# Nanobody designs against a cold shock domain protein

The starting design is a 126-residue nanobody (VHH) directed at a cold shock domain-containing protein from Enterobacterales.

Target sequence: MNDGFINVYNELKGFGFIRRKKGRDLIFDYKDISMPYDNFEICRDLKVEFDVVKTPKGYRAINIRII

Starting nanobody: QVQLQESGGGLVQAGGSLRLSCAASGNTFSIAETGWYRQAPGKERELVASIYFNGYPDYADSVKGRFTISRDNAKNTVYLQMNSLKPEDTAVYYCAAIVVDDDSIGSASIDYAEYWGQGTQVTVSS

Predicted starting complex, target first:
């Protein structure tokens, strides 16, 4: 089970970083978040669940669900 | 392309202070995070402090309360203010940047800083 919170979000470029209890922050793309409704605002401190995938440069979050 | 240049290292007595600078040039808008890392002889390189594009900082436990990271956006420069220095802070200090292009994160990760400075020596004598 992977959960954490959105620590930083760049609204212009649509990416951010999720902080978790262990490990470094995980970068994410806004396209990987399941939005609960139209015009939902992505912001700091939103609690999330997610999957972790490995890329050639390290790890990132996908399948992000707001809880 | 991003270029990083460190400055401000030197020799200082224990209890003293130094301020390191990391000047960025090139495509600086692509920088998502700038970090300071250090490597002492015989030890692995470790992250000391980092600052996101929006100014939010983070610190290793060993330096909390003694070091402060900050940004000057007008100068494209990140600073590391090091106070209450100890001999165990002796190391080569590097700045490094994680970049995200304008239209895609690609394979970017906080685990991989793509651009690195050449390093600046900090020596703390007792």
């Amino acid at each position: 089970m992977n959960d954490g919170f959105i620590n930083v979000y760049n609204e212009l470029k649509g990416f951010g970083f999720i902080r978790r209890k262990k490990g470094r922050d995980l970068i994410f793309d806004y396209k990987d978040i399941s939005m609960p409704y139209d015009n939902f605002e992505i912001c700091r401190d939103l609690k999330v669940e997610f999957d972790v995938v490995k890329t050639p440069k390290g790890y990132r979050a996908i399948n992000i669900r707001i809880i | 392309q991003v270029q990083l240049q460190e400055s401000g290292g030197g020799l200082v007595q224990a209890g003293g202070s130094l301020r390191l600078s990391c000047a960025a040039s090139g495509n600086t808008f692509s920088i998502a995070e700038t970090g300071w890392y250090r490597q002492a002889p015989g030890k692995e390189r470790e992250l000391v402090a980092s600052i996101y594009f929006n100014g939010y900082p983070d610190y290793a436990d060993s330096v909390k309360g003694r070091f402060t990271i900050s940004r000057d956006n007008a100068k494209n420069t990140v600073y590391l203010q090091m106070n209450s220095l100890k001999p165990e802070d002796t190391a080569v200090y590097y700045c490094a940047a994680i970049v995200v292009d304008d239209d895609s994160i690609g394979s970017a990760s906080i685990d991989y800083a793509e651009y690195w400075g050449q390093g600046t020596q900090v020596t703390v004598s007792s």

Numbering runs sequentially along each chain, without an antibody scheme. Every structure and outcome here comes from computational prediction, and none from an assay.

The nanobody sits across the target's strands. Its Ala32 (CDR1), Tyr52 and Phe53 (CDR2) cover a patch containing target Val8, Phe15 and Phe17, while its Asp58 pairs with target Arg19. CDR3 reaches from target Lys13 across Ile27 to the Lys57–Arg60 stretch. Each design is built on the best one so far, the incumbent, and compared with it.

## Design 1: Tyr52Phe

The Tyr52Phe variant is predicted to perform worse than the incumbent. In CDR2, Tyr52 rests on target Val8 and Phe17 and hydrogen-bonds to target Asp25. Phenylalanine keeps the ring contacts but has no hydroxyl to offer the carboxylate, which probably explains the loss. The binder's Val100 also gives up a backbone bond to target Lys13. Tyrosine stays.

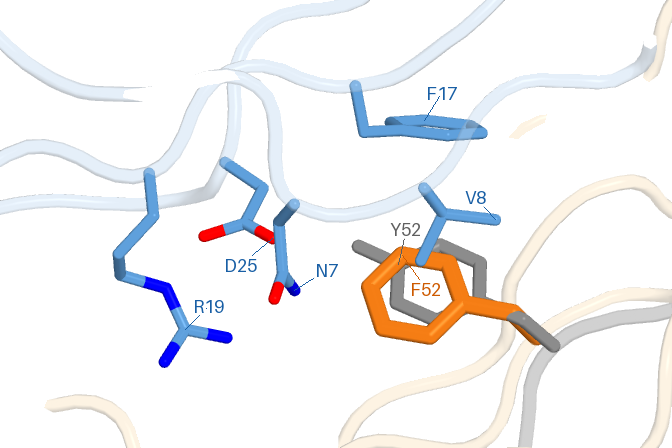
Tyr52Phe near target Val8, Phe17 and Asp25, with the old side chain gray, the new one orange and target residues blue. Each close-up shows one of several predicted models, with close polar atoms joined by dashes; the description keeps to bonds found in a majority of the models.

## Design 2: Asp58Asn

For Asp58Asn, predicted binding is lower. The CDR2 aspartate forms a salt bridge with target Arg19, whereas the similarly sized amide manages only a hydrogen bond and nonpolar contact. The pose shifts, and the binder's Phe29 and Val100 lose their backbone bonds to target Lys13. The charge appears to matter, and Asp58 is retained.

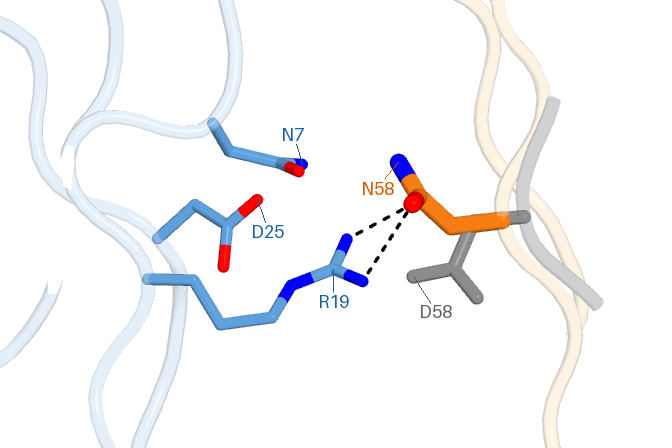
Asp58Asn with target Asn7, Arg19 and Asp25.

## Design 3: Asp102Phe

The computed effect of Asp102Phe on binding is a reduction. This CDR3 replacement trades a salt bridge with target Lys13 for ring contacts with that lysine and target Phe15. The pose moves, and the binder's Val100 leaves both residues. The added hydrophobic surface seems a poor exchange for the charge pair, and the incumbent stands.

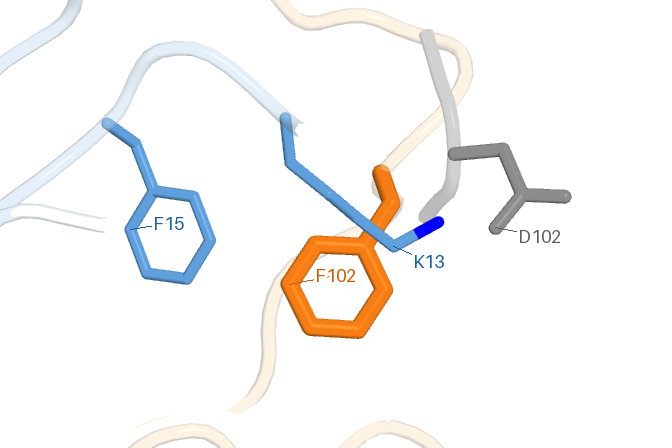
Asp102Phe beside target Lys13 and Phe15.

## Design 4: Tyr56Arg + Tyr112Phe + Ala113Tyr

The Tyr56Arg + Tyr112Phe + Ala113Tyr variant is predicted to outperform the incumbent, and replaces it. In CDR2, Tyr56 lay against target Asn7 and Arg44, hydrogen-bonding to the latter. Arg56 bonds to both the backbone and side chain of Asn7, though it brings a like charge near Arg44.

The pose shifts and CDR3 changes partners. Tyr112 touched target Lys57, but Phe112 settles on target Ile27 and Arg60. Tyr113 takes over Lys57, where alanine had no stable contact. Aromatic rings suit the long aliphatic portions of these side chains. All three replacements go forward, and the gain cannot be assigned to any one.

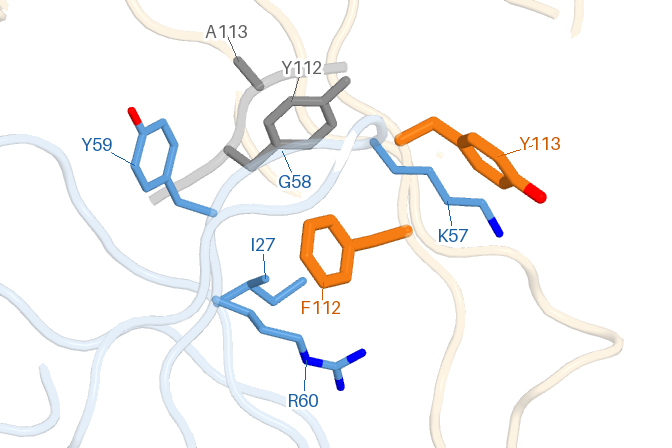
Tyr112Phe and Ala113Tyr near target Ile27, Lys57 and Arg60, with the old binder laid onto the new pose.

## Design 5: Tyr52Phe

For Tyr52Phe on the new incumbent, modelled binding is lower. Tyr52 now hydrogen-bonds to target Asn7, Arg19 and Asp25. Phenylalanine forfeits these bonds while still covering target Val8 and Phe17. The same result in both poses suggests that the hydroxyl itself is valuable, and tyrosine is kept.

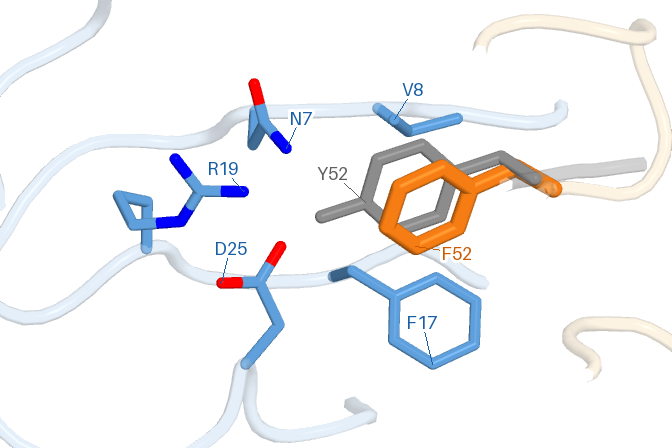
Tyr52Phe among target Asn7, Val8, Phe17, Arg19 and Asp25.

## Design 6: Ser50Lys

The predicted effect of Ser50Lys on binding is a large reduction. The CDR2 serine only grazes target Arg19 and Asp25. Lysine makes a salt bridge to Asp25, but the binder's Asp58 stops lying against Arg19 and its Glu114 loses a backbone bond to target Lys57. A long cation may crowd this polar cluster, so Ser50 remains.

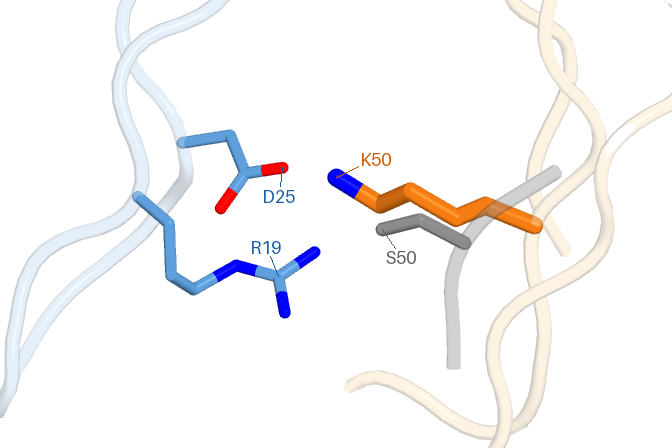
Ser50Lys next to target Arg19 and Asp25.

## Design 7: Ser50Asp + Asn54Val + Asp102Trp

The Ser50Asp + Asn54Val + Asp102Trp variant is predicted to perform far worse than the incumbent, and is dropped. The complex is too uncertain for its contacts to be read. Asp50 could be repelled by target Asp25, and Trp102 in CDR3 cannot preserve the salt bridge to target Lys13. Val54 replaces a CDR2 asparagine that only brushed target Val8. Their separate contributions are unknown.

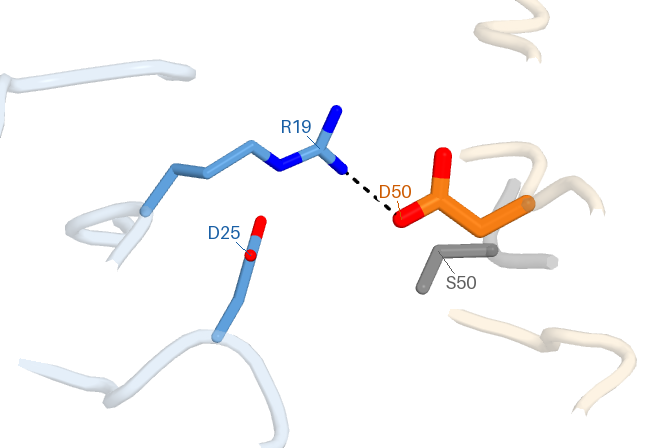
Ser50Asp with target Arg19 and Asp25.

## Design 8: Ser109Gly

For Ser109Gly, computed binding is much lower. The CDR3 serine hydrogen-bonds to target Arg60, while glycine is left with only slight contact with target Asp29. Glycine also allows more backbone freedom, so the cost may reflect a looser loop as well as the missing bond. Serine stays.

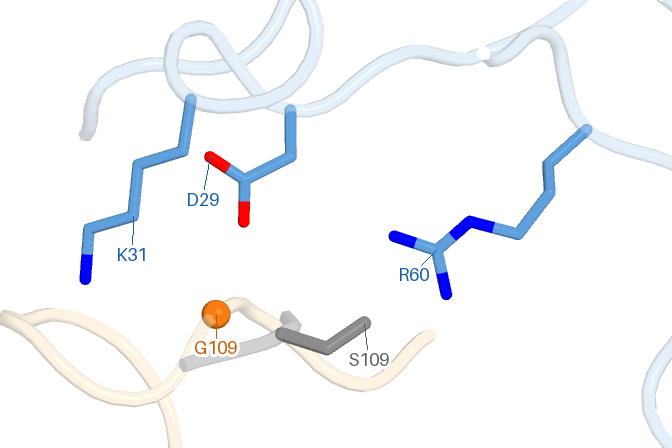
Ser109Gly near target Asp29, Lys31 and Arg60.

## Design 9: Glu33Tyr

The modelled effect of Glu33Tyr on binding is an improvement. In CDR1, Glu33 lies on target Phe17 with its negative charge close to target Asp25. Tyrosine contacts both and hydrogen-bonds to Asp25, plausibly turning a repulsion into an attraction. The binder's Phe53 also gains contact with target Tyr9 and Phe17. This design becomes the incumbent.

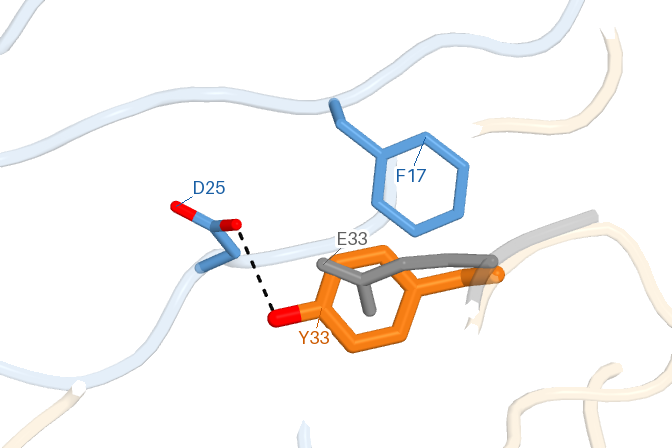
Glu33Tyr against target Phe17 and Asp25.

## Design 10: Ser107Asp

The Ser107Asp variant is predicted to perform on par with the incumbent. This CDR3 position bonds to target Lys31 through its backbone, which either residue can do. The new carboxylate forms no salt bridge with the lysine, and the replacement is not adopted.

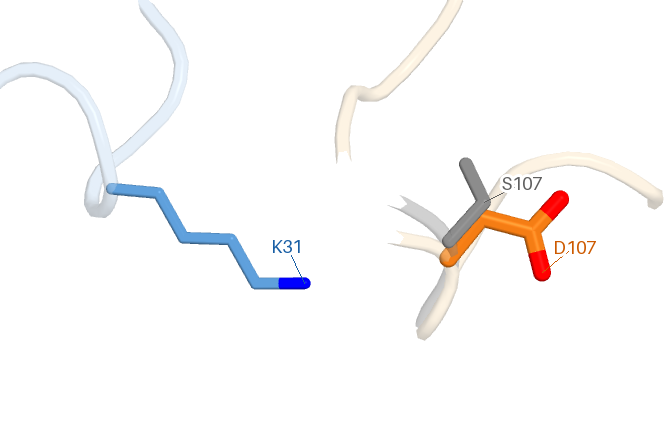
Ser107Asp beside target Lys31.

## Design 11: Tyr59Gln

For Tyr59Gln, predicted binding holds steady. Tyrosine and glutamine at this CDR2 position both make only marginal contact with target Arg19, so the side chain seems to contribute little. The binder keeps Tyr59.

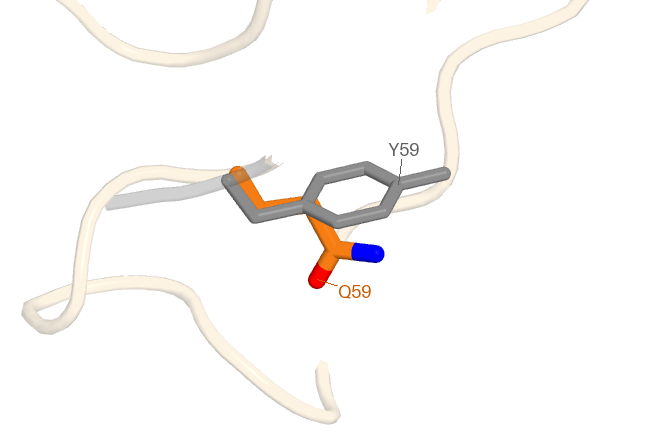
Tyr59Gln, with no target residue close enough to be drawn.

## Design 12: Ile105Gln

The computed effect of Ile105Gln on binding is neutral. In CDR3, Ile105 leans on target Lys13, while glutamine finds no lasting partner. Nearby, the binder's Ala108 gains a backbone bond to target Lys31 and its Ile110 loses one to target Arg60. These changes may offset each other, and the incumbent is unchanged.

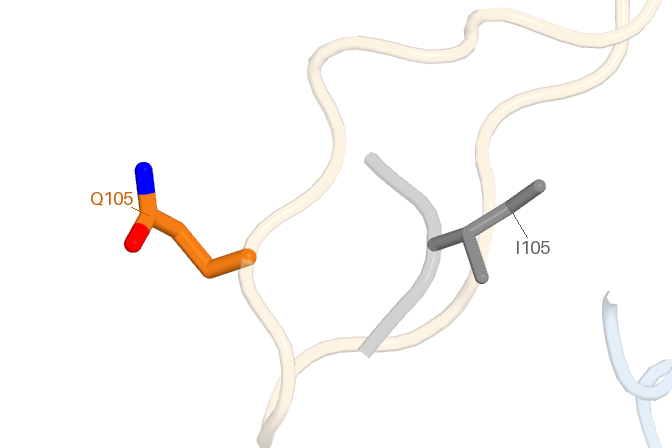
Ile105Gln, with the old binder laid onto the new pose and no target residue near enough to be drawn.

## Design 13: Asn54Trp

The Asn54Trp variant is predicted to perform far worse than the incumbent. Where the CDR2 asparagine hardly reaches target Val8, tryptophan spreads over target Val8, Tyr9, Asn10, Phe15 and Phe17. That is the surface the binder's Phe53 already covers in the incumbent. The binder's Ser50 loses its bond to target Asp25, and its Tyr52 loses its bond to target Arg19. The large ring probably disturbs an established fit, and Asn54 stays.

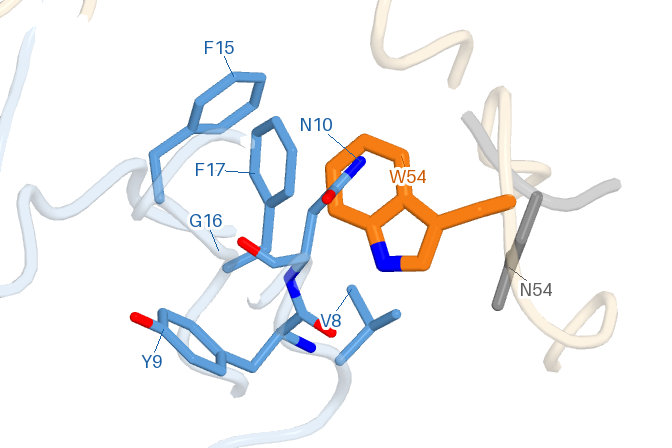
Asn54Trp over target Val8, Tyr9, Asn10, Phe15 and Phe17.

## Design 14: Arg56Thr

For Arg56Thr, modelled binding is much lower. Threonine in this CDR2 position makes no stable target contact, giving up arginine's hydrogen bonds to target Asn7 and its contact with target Arg44. Reach seems to matter more than relief from the like charge. Arg56 is retained, although this comparison does not rank it against the original tyrosine.

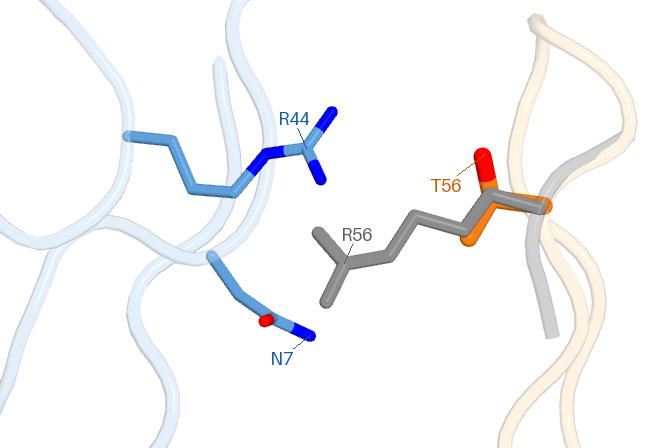
Arg56Thr with target Asn7 and Arg44.

## Design 15: Phe112Arg

The predicted effect of Phe112Arg on binding is a large reduction. The CDR3 phenylalanine rests on target Ile27 and Arg60. Arginine still touches Ile27 but puts a positive charge beside Arg60, and the binder's Ile110 loses its backbone bond to that residue. Repulsion and the missing ring are both likely costs. Phe112 remains.

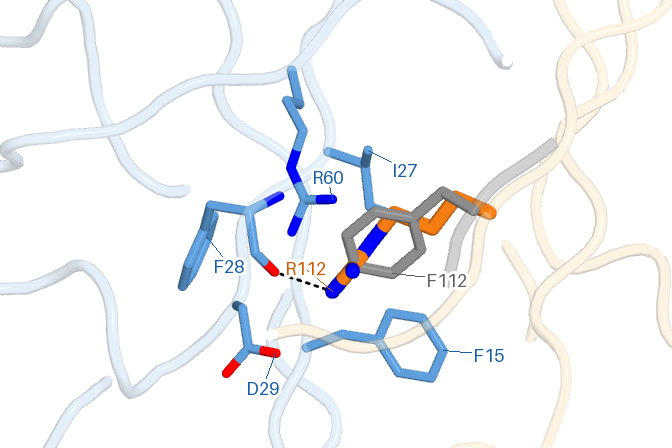
Phe112Arg among target Phe15, Ile27, Phe28, Asp29 and Arg60.

## Design 16: Phe29Asp

The Phe29Asp variant is predicted to perform better than the incumbent, and takes its place. Neither residue at this CDR1 position holds a stable contact with the target. Elsewhere, the binder's Tyr52 gains contact with target Asp25 and its Tyr59 backbone bonds to target Arg19, while its Leu47 leaves that arginine. The contacts do not clearly explain the gain, which may be indirect.

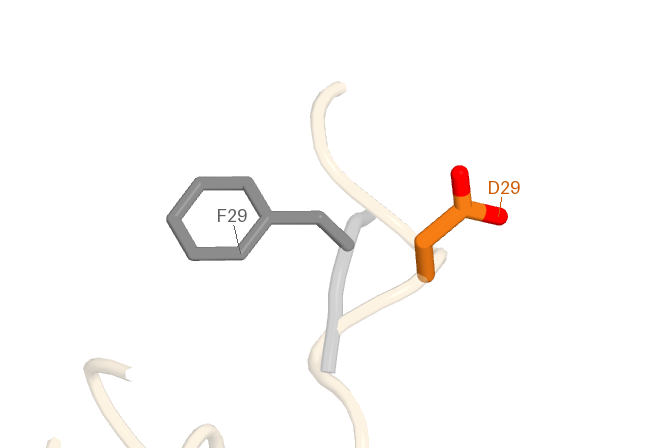
Phe29Asp, with no target residue within drawing range.

## Design 17: Ala32Val + Asp58Gln + Asp111Tyr

For Ala32Val + Asp58Gln + Asp111Tyr, computed binding is lower. In CDR1, Val32 touches target Phe15 and Phe17 as alanine did. In CDR2, Gln58 keeps the bond to target Asn7 but loses the salt bridge to target Arg19. In CDR3, Tyr111 surrenders the salt bridge to target Lys57 and finds no other partner. The lost charge pairs are a plausible cause, consistent with Asp58Asn, but no replacement is isolated here. None goes forward.

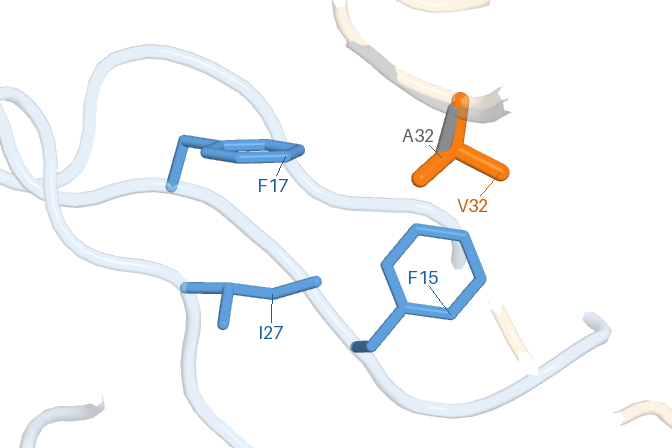
Ala32Val near target Phe15, Phe17 and Ile27.

## Design 18: Ala108Asp

The modelled effect of Ala108Asp on binding is neutral. Both residues at this CDR3 position only skim target Asp29 and Lys31, apparently too loosely for the added charge to matter. Alanine stays.

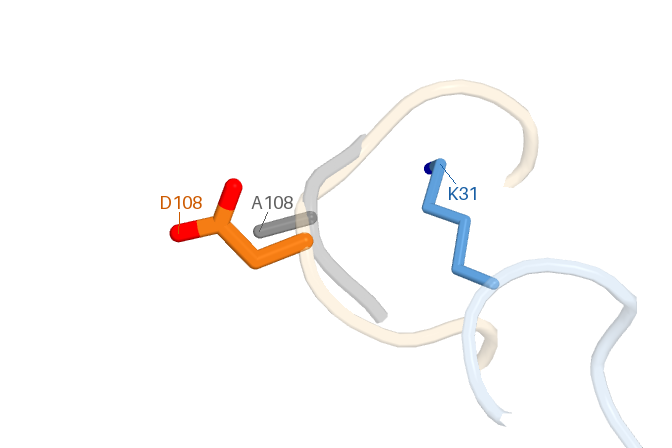
Ala108Asp beside target Lys31.

## The resulting nanobody

Design 16 is the best overall, carrying Phe29Asp + Glu33Tyr + Tyr56Arg + Tyr112Phe + Ala113Tyr. It is predicted to bind far better than the starting design, with a confidently modelled interface.

Final nanobody: QVQLQESGGGLVQAGGSLRLSCAASGNTDSIAYTGWYRQAPGKERELVASIYFNGRPDYADSVKGRFTISRDNAKNTVYLQMNSLKPEDTAVYYCAAIVVDDDSIGSASIDFYEYWGQGTQVTVSS

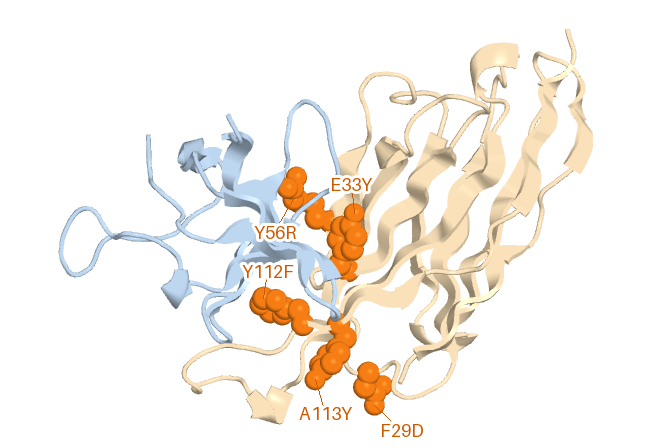
The whole final complex, with the target pale blue, the binder pale orange and side chains that differ from the start as orange spheres.

## What this target wants from a binder

The predictions favor aromatic cover over target Val8, Phe15 and Phe17, with hydrogen-bonding groups where that patch meets target Asn7, Arg19 and Asp25. Binder Tyr33 and Tyr52 supply both, beside the ring of Phe53. Binder position 56 does well with a long side chain that reaches target Asn7, and position 112 with an uncharged ring against target Ile27 and Arg60. Binder Tyr113 covers target Lys57, though it is never tested alone.

They also favor binder aspartates at 58 and 102, facing target Arg19 and Lys13, with weaker evidence for one at 111 facing target Lys57. Serine is preferred to the alternatives tried at binder positions 50 and 109. Aspartate beats phenylalanine at binder position 29 for reasons that remain unclear, while positions 59, 105, 107 and 108 tolerate the replacements tried.

The predictions argue against an acid near target Asp25, a cation at binder position 112, lysine at 50 and tryptophan at 54. A new salt bridge or a broader contact is no advantage in these models when it unsettles the neighboring interactions.